Reading the interface between a nanobody and a Fur family regulator

A glutamate projects from a helix of the target, a Fur family transcriptional regulator from Bacteroidota, toward the CDR2 loop of a nanobody. All structures and binding outcomes here are computed from modelled complexes, not measured.

Target: MEQDDSIWKRHQLRPTPCRRMVMECLDTSGRAMSEREIRLAVGEEFDRTTLYRNMISLEENGFIHRIVVAQGVVKYAANPDNQPAQRHAHFFCKHCGNVWCLRQAQTFKVEIPLGFQVEEEEIVVRGLCRACQEA

Starting nanobody: QVKLQESGGGLVQPGGSLRLSCASSVPLSSILRMGWYRQAPGKQRELVAGIFLSGFTVYADSVKGRFTISRDDAKNTVFLQMNSLTTEDTAVYYCNAIELPIRGLPEYWGQGTQVTVSS

The two are predicted to dock like this:
Amino acid sequence: MEQDDSIWKRHQLRPTPCRRMVMECLDTSGRAMSEREIRLAVGEEFDRTTLYRNMISLEENGFIHRIVVAQGVVKYAANPDNQPAQRHAHFFCKHCGNVWCLRQAQTFKVEIPLGFQVEEEEIVVRGLCRACQEA
Amino acid sequence: QVKLQESGGGLVQPGGSLRLSCASSVPLSSILRMGWYRQAPGKQRELVAGIFLSGFTVYADSVKGRFTISRDDAKNTVFLQMNSLTTEDTAVYYCNAIELPIRGLPEYWGQGTQVTVSS
Repeated sequence: MEQDDSIWKRHQLRPTPCRRMVMECLDTSGRAMSEREIRLAVGEEFDRTTLYRNMISLEENGFIHRIVVAQGVVKYAANPDNQPAQRHAHFFCKHCGNVWCLRQAQTFKVEIPLGFQVEEEEIVVRGLCRACQEA
Repeated sequence: QVKLQESGGGLVQPGGSLRLSCASSVPLSSILRMGWYRQAPGKQRELVAGIFLSGFTVYADSVKGRFTISRDDAKNTVFLQMNSLTTEDTAVYYCNAIELPIRGLPEYWGQGTQVTVSS
């Protein structure tokens, strides 16, 4: 079944081949992927600079969001309905390194001291995923 | 480890057709993307067609309308139907798979199958 182009028109973003392939990789994998993993999955048709620019555009328009898992480790995940990510937690498996969005999980509010300015909040739950436990 | 077995290559006249097959040693449900690349002598390998687990397909501009990629999950096989072949389609065609493993995105390649279009 072909992708619905109305989503791209709603965001006034052209569905370039690169952008379509990135979204397909993220939607199909069901988990967050690193830039390297996305590059491998879309293939050699696009150089790194082209891929990077298209990923920035997708993030700016609410199609994907970035997750900083650890120092130097960044993953990307698709947003539901291609809208900016609502606040949610992520699960990081220490064994396989995969990251999932925990969109149905509730998180408690963190009280911020007076005079502090919050720019970003990231909640990461670390452990072993089901596949790694059963292995 | 995924093993890929190509078949269906050969010699064909211009305007003819061939159907390539790529059998996977693992269920296609565990593979994010399968596809075909080709490499002519002295040229860089190029994407011909790809099919994602979802059924989404991509094609190189040079083959759109002539080639069709499809999958048969029951047979763990991906097919490339090549119609209206020209001498420019002469190349070794490689099956490629990107697996959805527990870790990373391992990439696998077949050994290749020769397609020769000549009168």

Numbering runs sequentially along each chain, without an antibody scheme. The glutamate is target E24, initially met by binder F52, S54 and F56. CDR1 touches target T28, A41 and V42, while CDR3 reaches target R31, E37, A41 and N98. Every replacement is in the binder, and each design is compared with the template, the best design so far.

Q: What's the predicted effect of L32M/I102L/R103L on binding?

A: Negative. In the template, L32 of CDR1 rests on target T28, while in CDR3 the I102 backbone hydrogen-bonds to target N98 and R103 has no steady partner. The variant cannot be placed reliably, so its contacts identify no culprit. The starting design stays.

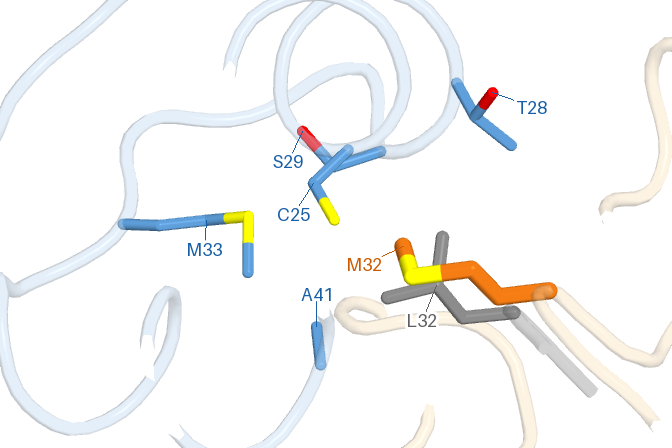
L32M near target C25, T28 and M33, with the old side chain gray, the new one orange and target residues blue. Only one of the repeated predictions is pictured each time, with dashes for its possible hydrogen bonds; some don't hold up in repeat predictions, and the text doesn't count them.

Q: Would the binder be expected to bind better or worse after S54R/F56Y/I102L?

A: Better. S54 hydrogen-bonds to target E24; R54 keeps a backbone-mediated bond there and extends to D27 and T28. Arginine plausibly suits this acidic helix face, though credit is shared. Y56 retains target R20 and E24 but loses Q3, L102 keeps the bond to target N98, and binder G104 gains a backbone bond to target R31. This becomes the template.

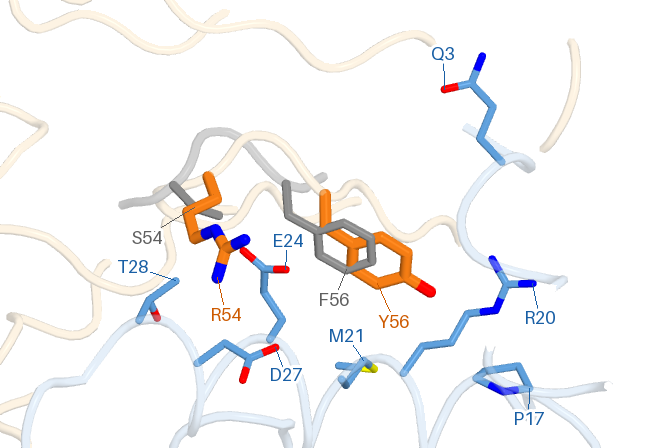
F56Y and S54R beside target R20, E24, D27 and T28.

Q: Predict the outcome of P101L on complex formation.

A: Complex formation is predicted to be favoured. The template's proline leans on target R31, whereas leucine makes a backbone hydrogen bond to it. Binder G104 loses its own bond there, but neighbouring L102 gains target C96 and W100. Removing the proline ring may let CDR3 settle more closely. P101L is carried forward.

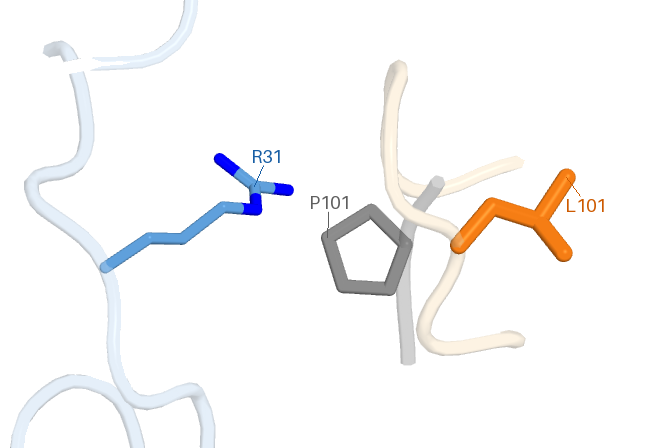
P101L next to target R31.

Q: Is predicted binding preserved in the L32V/F52R/L102N variant?

A: No, it's greatly reduced, and no dependable arrangement emerges. The template's L32 covers target C25 and T28, F52 covers M21 and E24, and L102 covers C96 and W100. Shortening one hydrophobic side chain and making the others polar probably undermines these patches. The template stands.

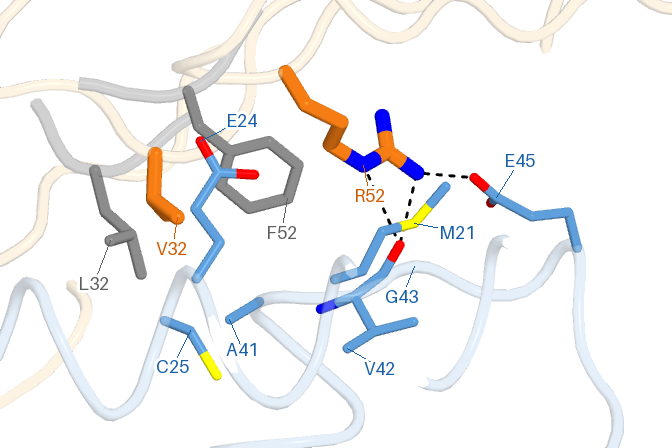
F52R and L32V among target M21, E24, C25 and A41.

Q: What's the modelled effect of R33K/F52W/R54S on binding?

A: Neutral. In CDR1, K33 keeps arginine's hydrogen bond to the backbone of target A41, but loses the V42 bond and E45 salt bridge. S54 hydrogen-bonds to target E24 but gives up the D27 salt bridge. The larger W52 adds target C25 and A41, perhaps offsetting those losses. None is kept.

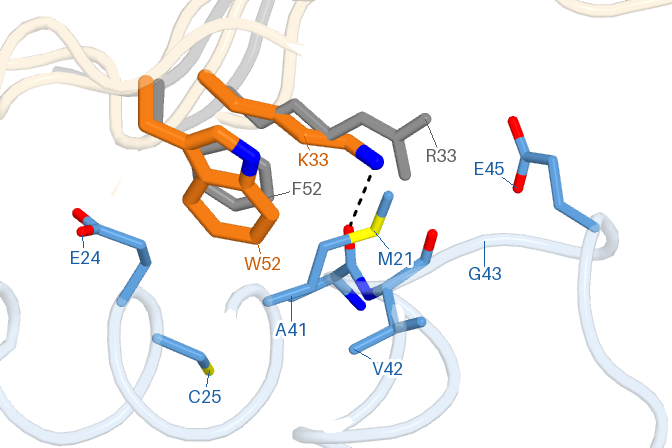
F52W and R33K near target M21, C25, A41 and E45.

Q: Would predicted binding be better or worse after R103D?

A: Worse. R103 lies against target C96, while aspartate only grazes C96 and N98. Binder L102 also loses target C96 and W100, and R54 stops leaning on E24. The long arginine seems to support this stretch of CDR3 as a short acid cannot, and it stays.

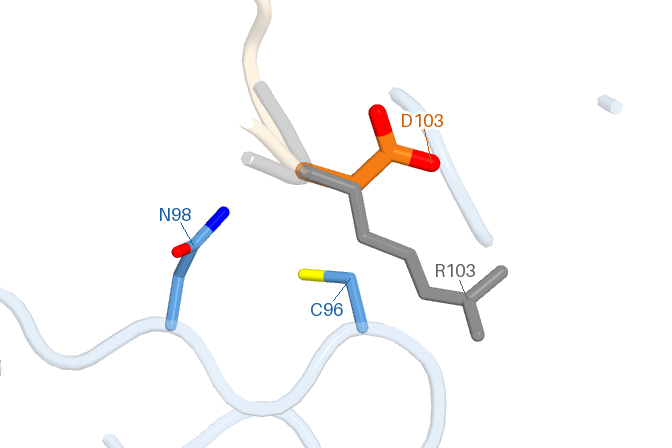
R103D beside target C96 and N98.

Q: Predict how F52N/Y56D/L105I affects complex formation.

A: It is predicted to be strongly disfavoured, with no trustworthy placement. The template's F52 and Y56 cover target R20, M21 and E24, and L105 in CDR3 meets M33 and E37. Losing both rings and putting an acid near target E24 are plausible causes, though L105I may contribute. All are discarded.

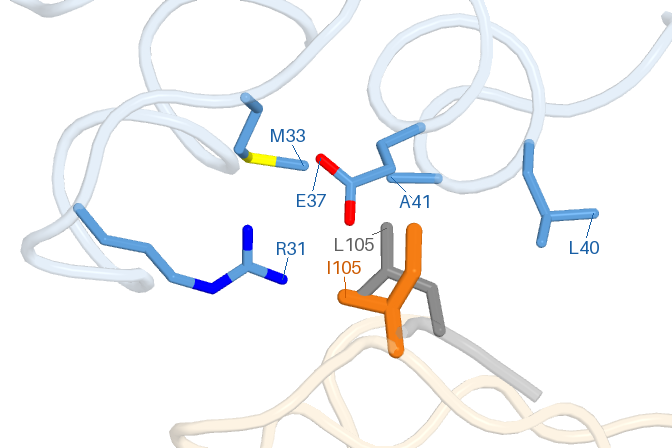
L105I near target M33, E37, L40 and A41.

Q: Is binding expected to be preserved in L32G/Y56R/R103Y?

A: No, it's sharply reduced. Glycine removes the side chain touching target C25 and T28, R56 may bring like charge near target R20, and tyrosine displaces the arginine at target C96. Without a credible complex, these explanations remain guesses. The template is unchanged.

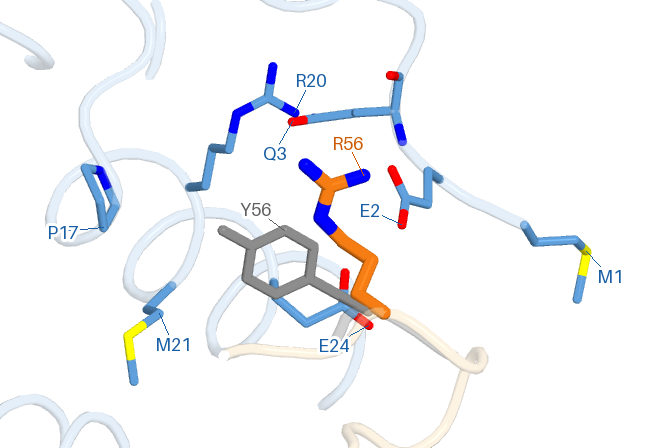
Y56R laid onto the earlier design's pose, near target R20, M21 and E24.

Q: What's the computed effect of L105K on binding?

A: Negative. Leucine nestles against target M33 and E37; lysine finds no lasting partner, despite E37's opposite charge. Contacts shift elsewhere too: binder L32 trades target C25 for S29, and L100 gains a backbone bond to target R31. This spot apparently wants hydrophobic bulk more than charge, and L105 stays.

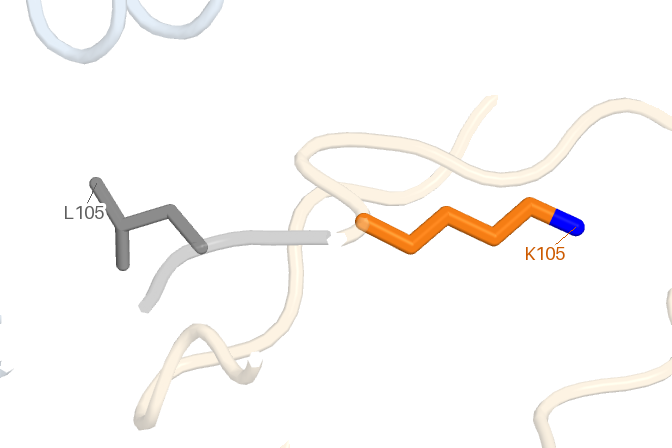
L105K, with the old binder laid onto the new pose and no target residues drawn.

Q: Would the binder be predicted to bind better or worse after R33K/Y56H/L100I?

A: Far worse, with no reliable position on the target. In the template, R33 engages target A41, V42 and E45, Y56 covers R20 and E24, and L100 in CDR3 touches S29. R33K appeared earlier in a neutral design, so suspicion leans toward the other replacements, without proof. None is adopted.

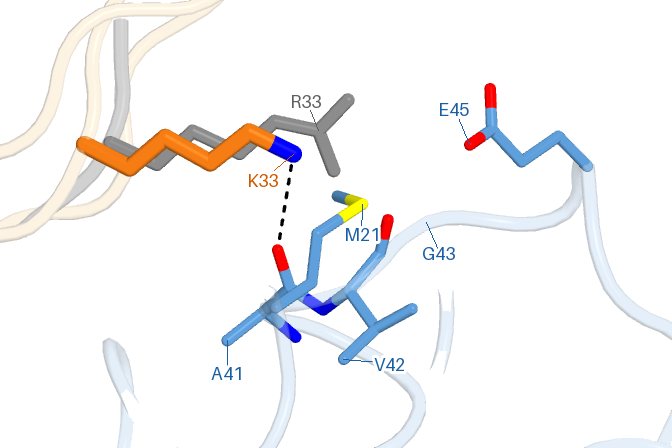
R33K near target A41, V42 and E45.

Q: Predict the outcome of L32M/L100V/P106G on complex formation.

A: It is predicted to be favoured. M32 keeps target C25 and exchanges T28 for S29 and M33, a reach that suits flexible methionine. V100 still touches target S29, and position 106 has no steady contact before or after. Binder G104 regains target R31 and L105 adds L40, although L102 loses W100. Glycine may relax CDR3, but no replacement is isolated. This becomes the template; with L32M and I102L both accepted, R103L looks the likeliest liability in the first design.

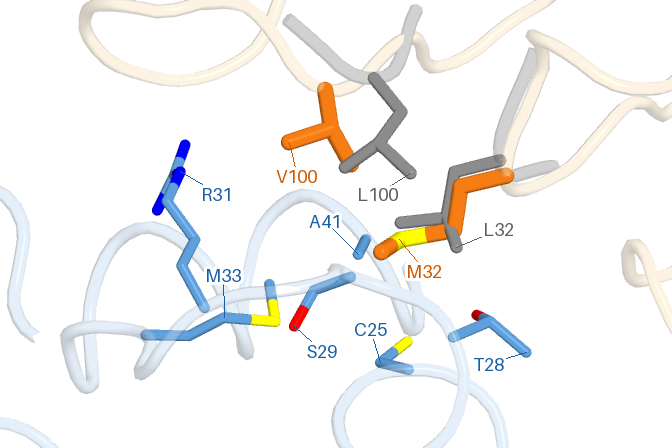
L32M and L100V beside target C25, S29, R31 and M33.

Q: Is modelled binding preserved in the G55L variant?

A: No, it's reduced. G55 in CDR2 has no regular partner, leucine merely brushes target M1, and binder V100 loses target S29. The contacts explain little; glycine may permit a turn that leucine strains. G55 is retained.

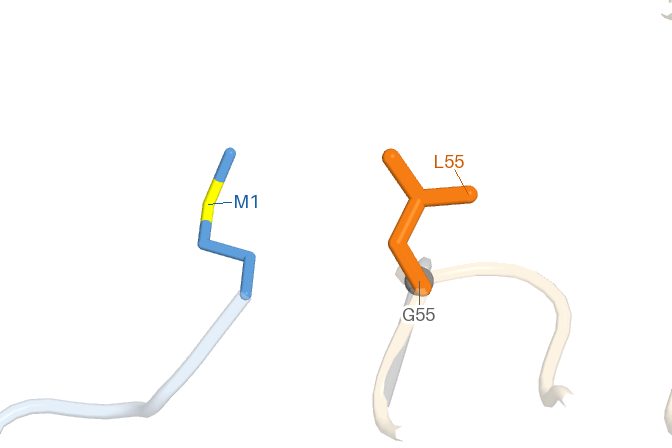
G55L near target M1.

Q: What's the predicted effect of L101F/L102V/L105T on binding?

A: Negative. F101 touches target S29 but lacks the R31 backbone bond. V102 loses target C96 and A131 and hardly reaches N98. T105 hydrogen-bonds to target R31 and E37 but abandons M33, L40 and A41. The new polar bonds seemingly cannot repay the lost hydrophobic contact, and the leucines stay.

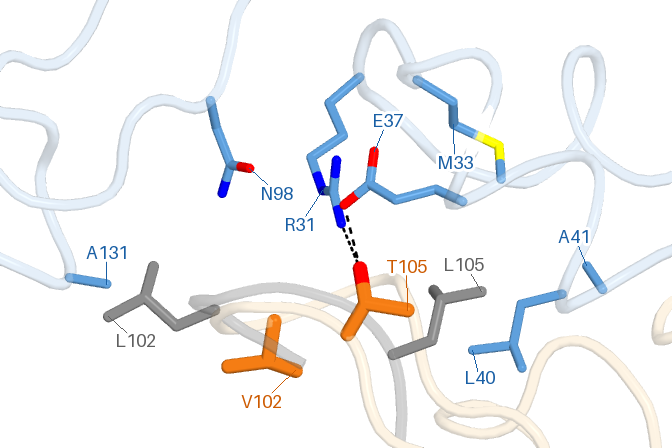
L105T and L102V among target R31, M33, E37 and N98.

Q: Is binding expected to be better or worse after R103S?

A: Worse. In this template, R103 hydrogen-bonds to target H95, including its backbone, and lies along C96. Serine only skims target R31, E37 and N98, and binder L102 again loses C96. Like aspartate, serine is probably too short. Arginine remains.

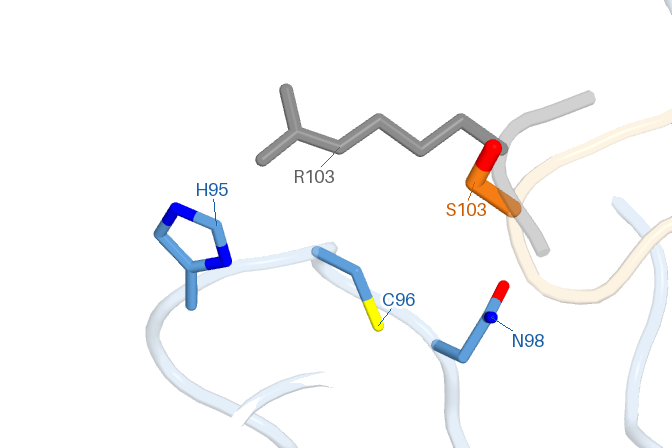
R103S beside target H95, C96 and N98.

Q: Predict what R33F/G55L/L102H does to complex formation.

A: It is predicted to be strongly disfavoured. R33 by now only brushes the target around A41 to E45, and F33 settles on G43. L55 reaches target E24, while H102 keeps leucine's partners and adds W100. However, binder M32 loses target S29 and M33, and R54 loses contact with D27. G55L is unfavourable alone, but the contacts do not clearly explain so large a drop. The template holds.

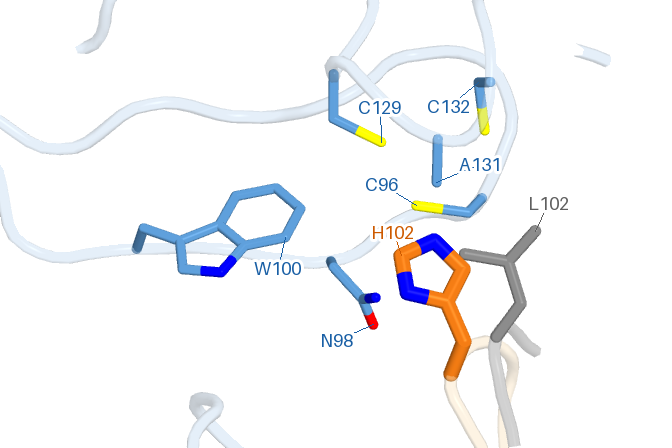
L102H among target C96, N98, W100 and A131.

Q: Is predicted binding preserved in M32L/R54S/Y56F?

A: No, it's reduced. These replacements restore starting residues. L32 trades target S29 and M33 for T28, S54 offers a hydrogen bond to E24 in place of salt bridges with E24 and D27, and F56 loses target M21. The result supports M32, R54 and Y56 as a group, and they stay.

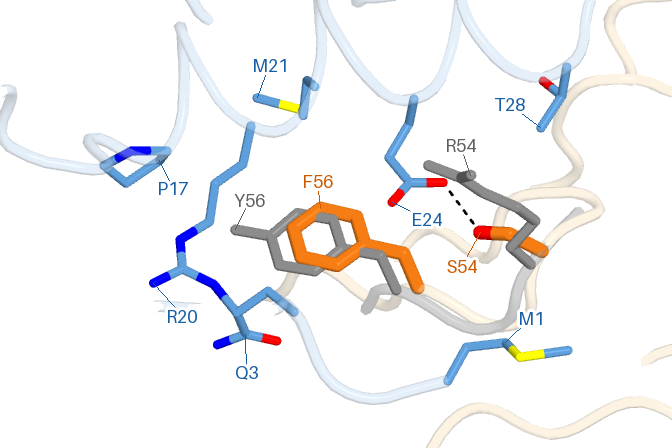
Y56F and R54S near target R20, M21, E24 and T28.

The best design overall carries L32M/S54R/F56Y/L100V/P101L/I102L/P106G. It has a confidently modelled interface and is predicted to bind far better than the start.

Final nanobody: QVKLQESGGGLVQPGGSLRLSCASSVPLSSIMRMGWYRQAPGKQRELVAGIFLRGYTVYADSVKGRFTISRDDAKNTVFLQMNSLTTEDTAVYYCNAIEVLLRGLGEYWGQGTQVTVSS

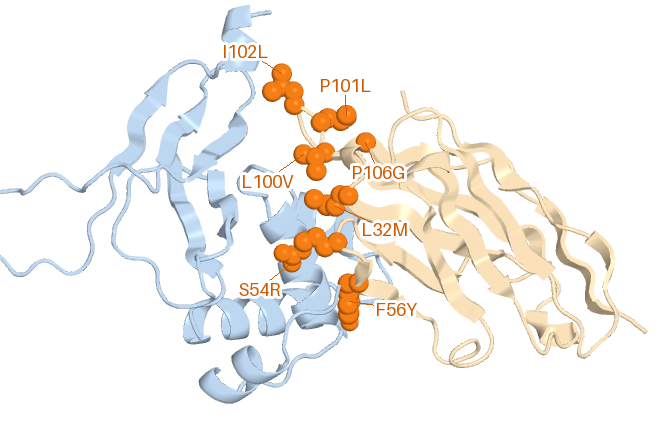
The final complex, target pale blue and binder pale orange, with side chains that differ from the start as orange spheres.

Along the target's R20 to T28 helix, the predictions favour aromatic binder residues at 52 and 56, arginine at 54 facing acidic E24 and D27, and glycine at 55. Methionine at binder 32 spans target C25, S29 and M33. Apart from glycine, these preferences rest on combined replacements.

In CDR3, they favour leucine at 101, whose backbone bonds to target R31, leucine at 102 against target C96 and A131, arginine at 103 reaching target H95, and leucine at 105 against target M33, E37, L40 and A41. Single replacements argue against proline at 101, short side chains at 103, lysine at 105 and leucine at 55. Combined ones also caution against shrinking 32 or giving up the aromatic rings at 52 and 56.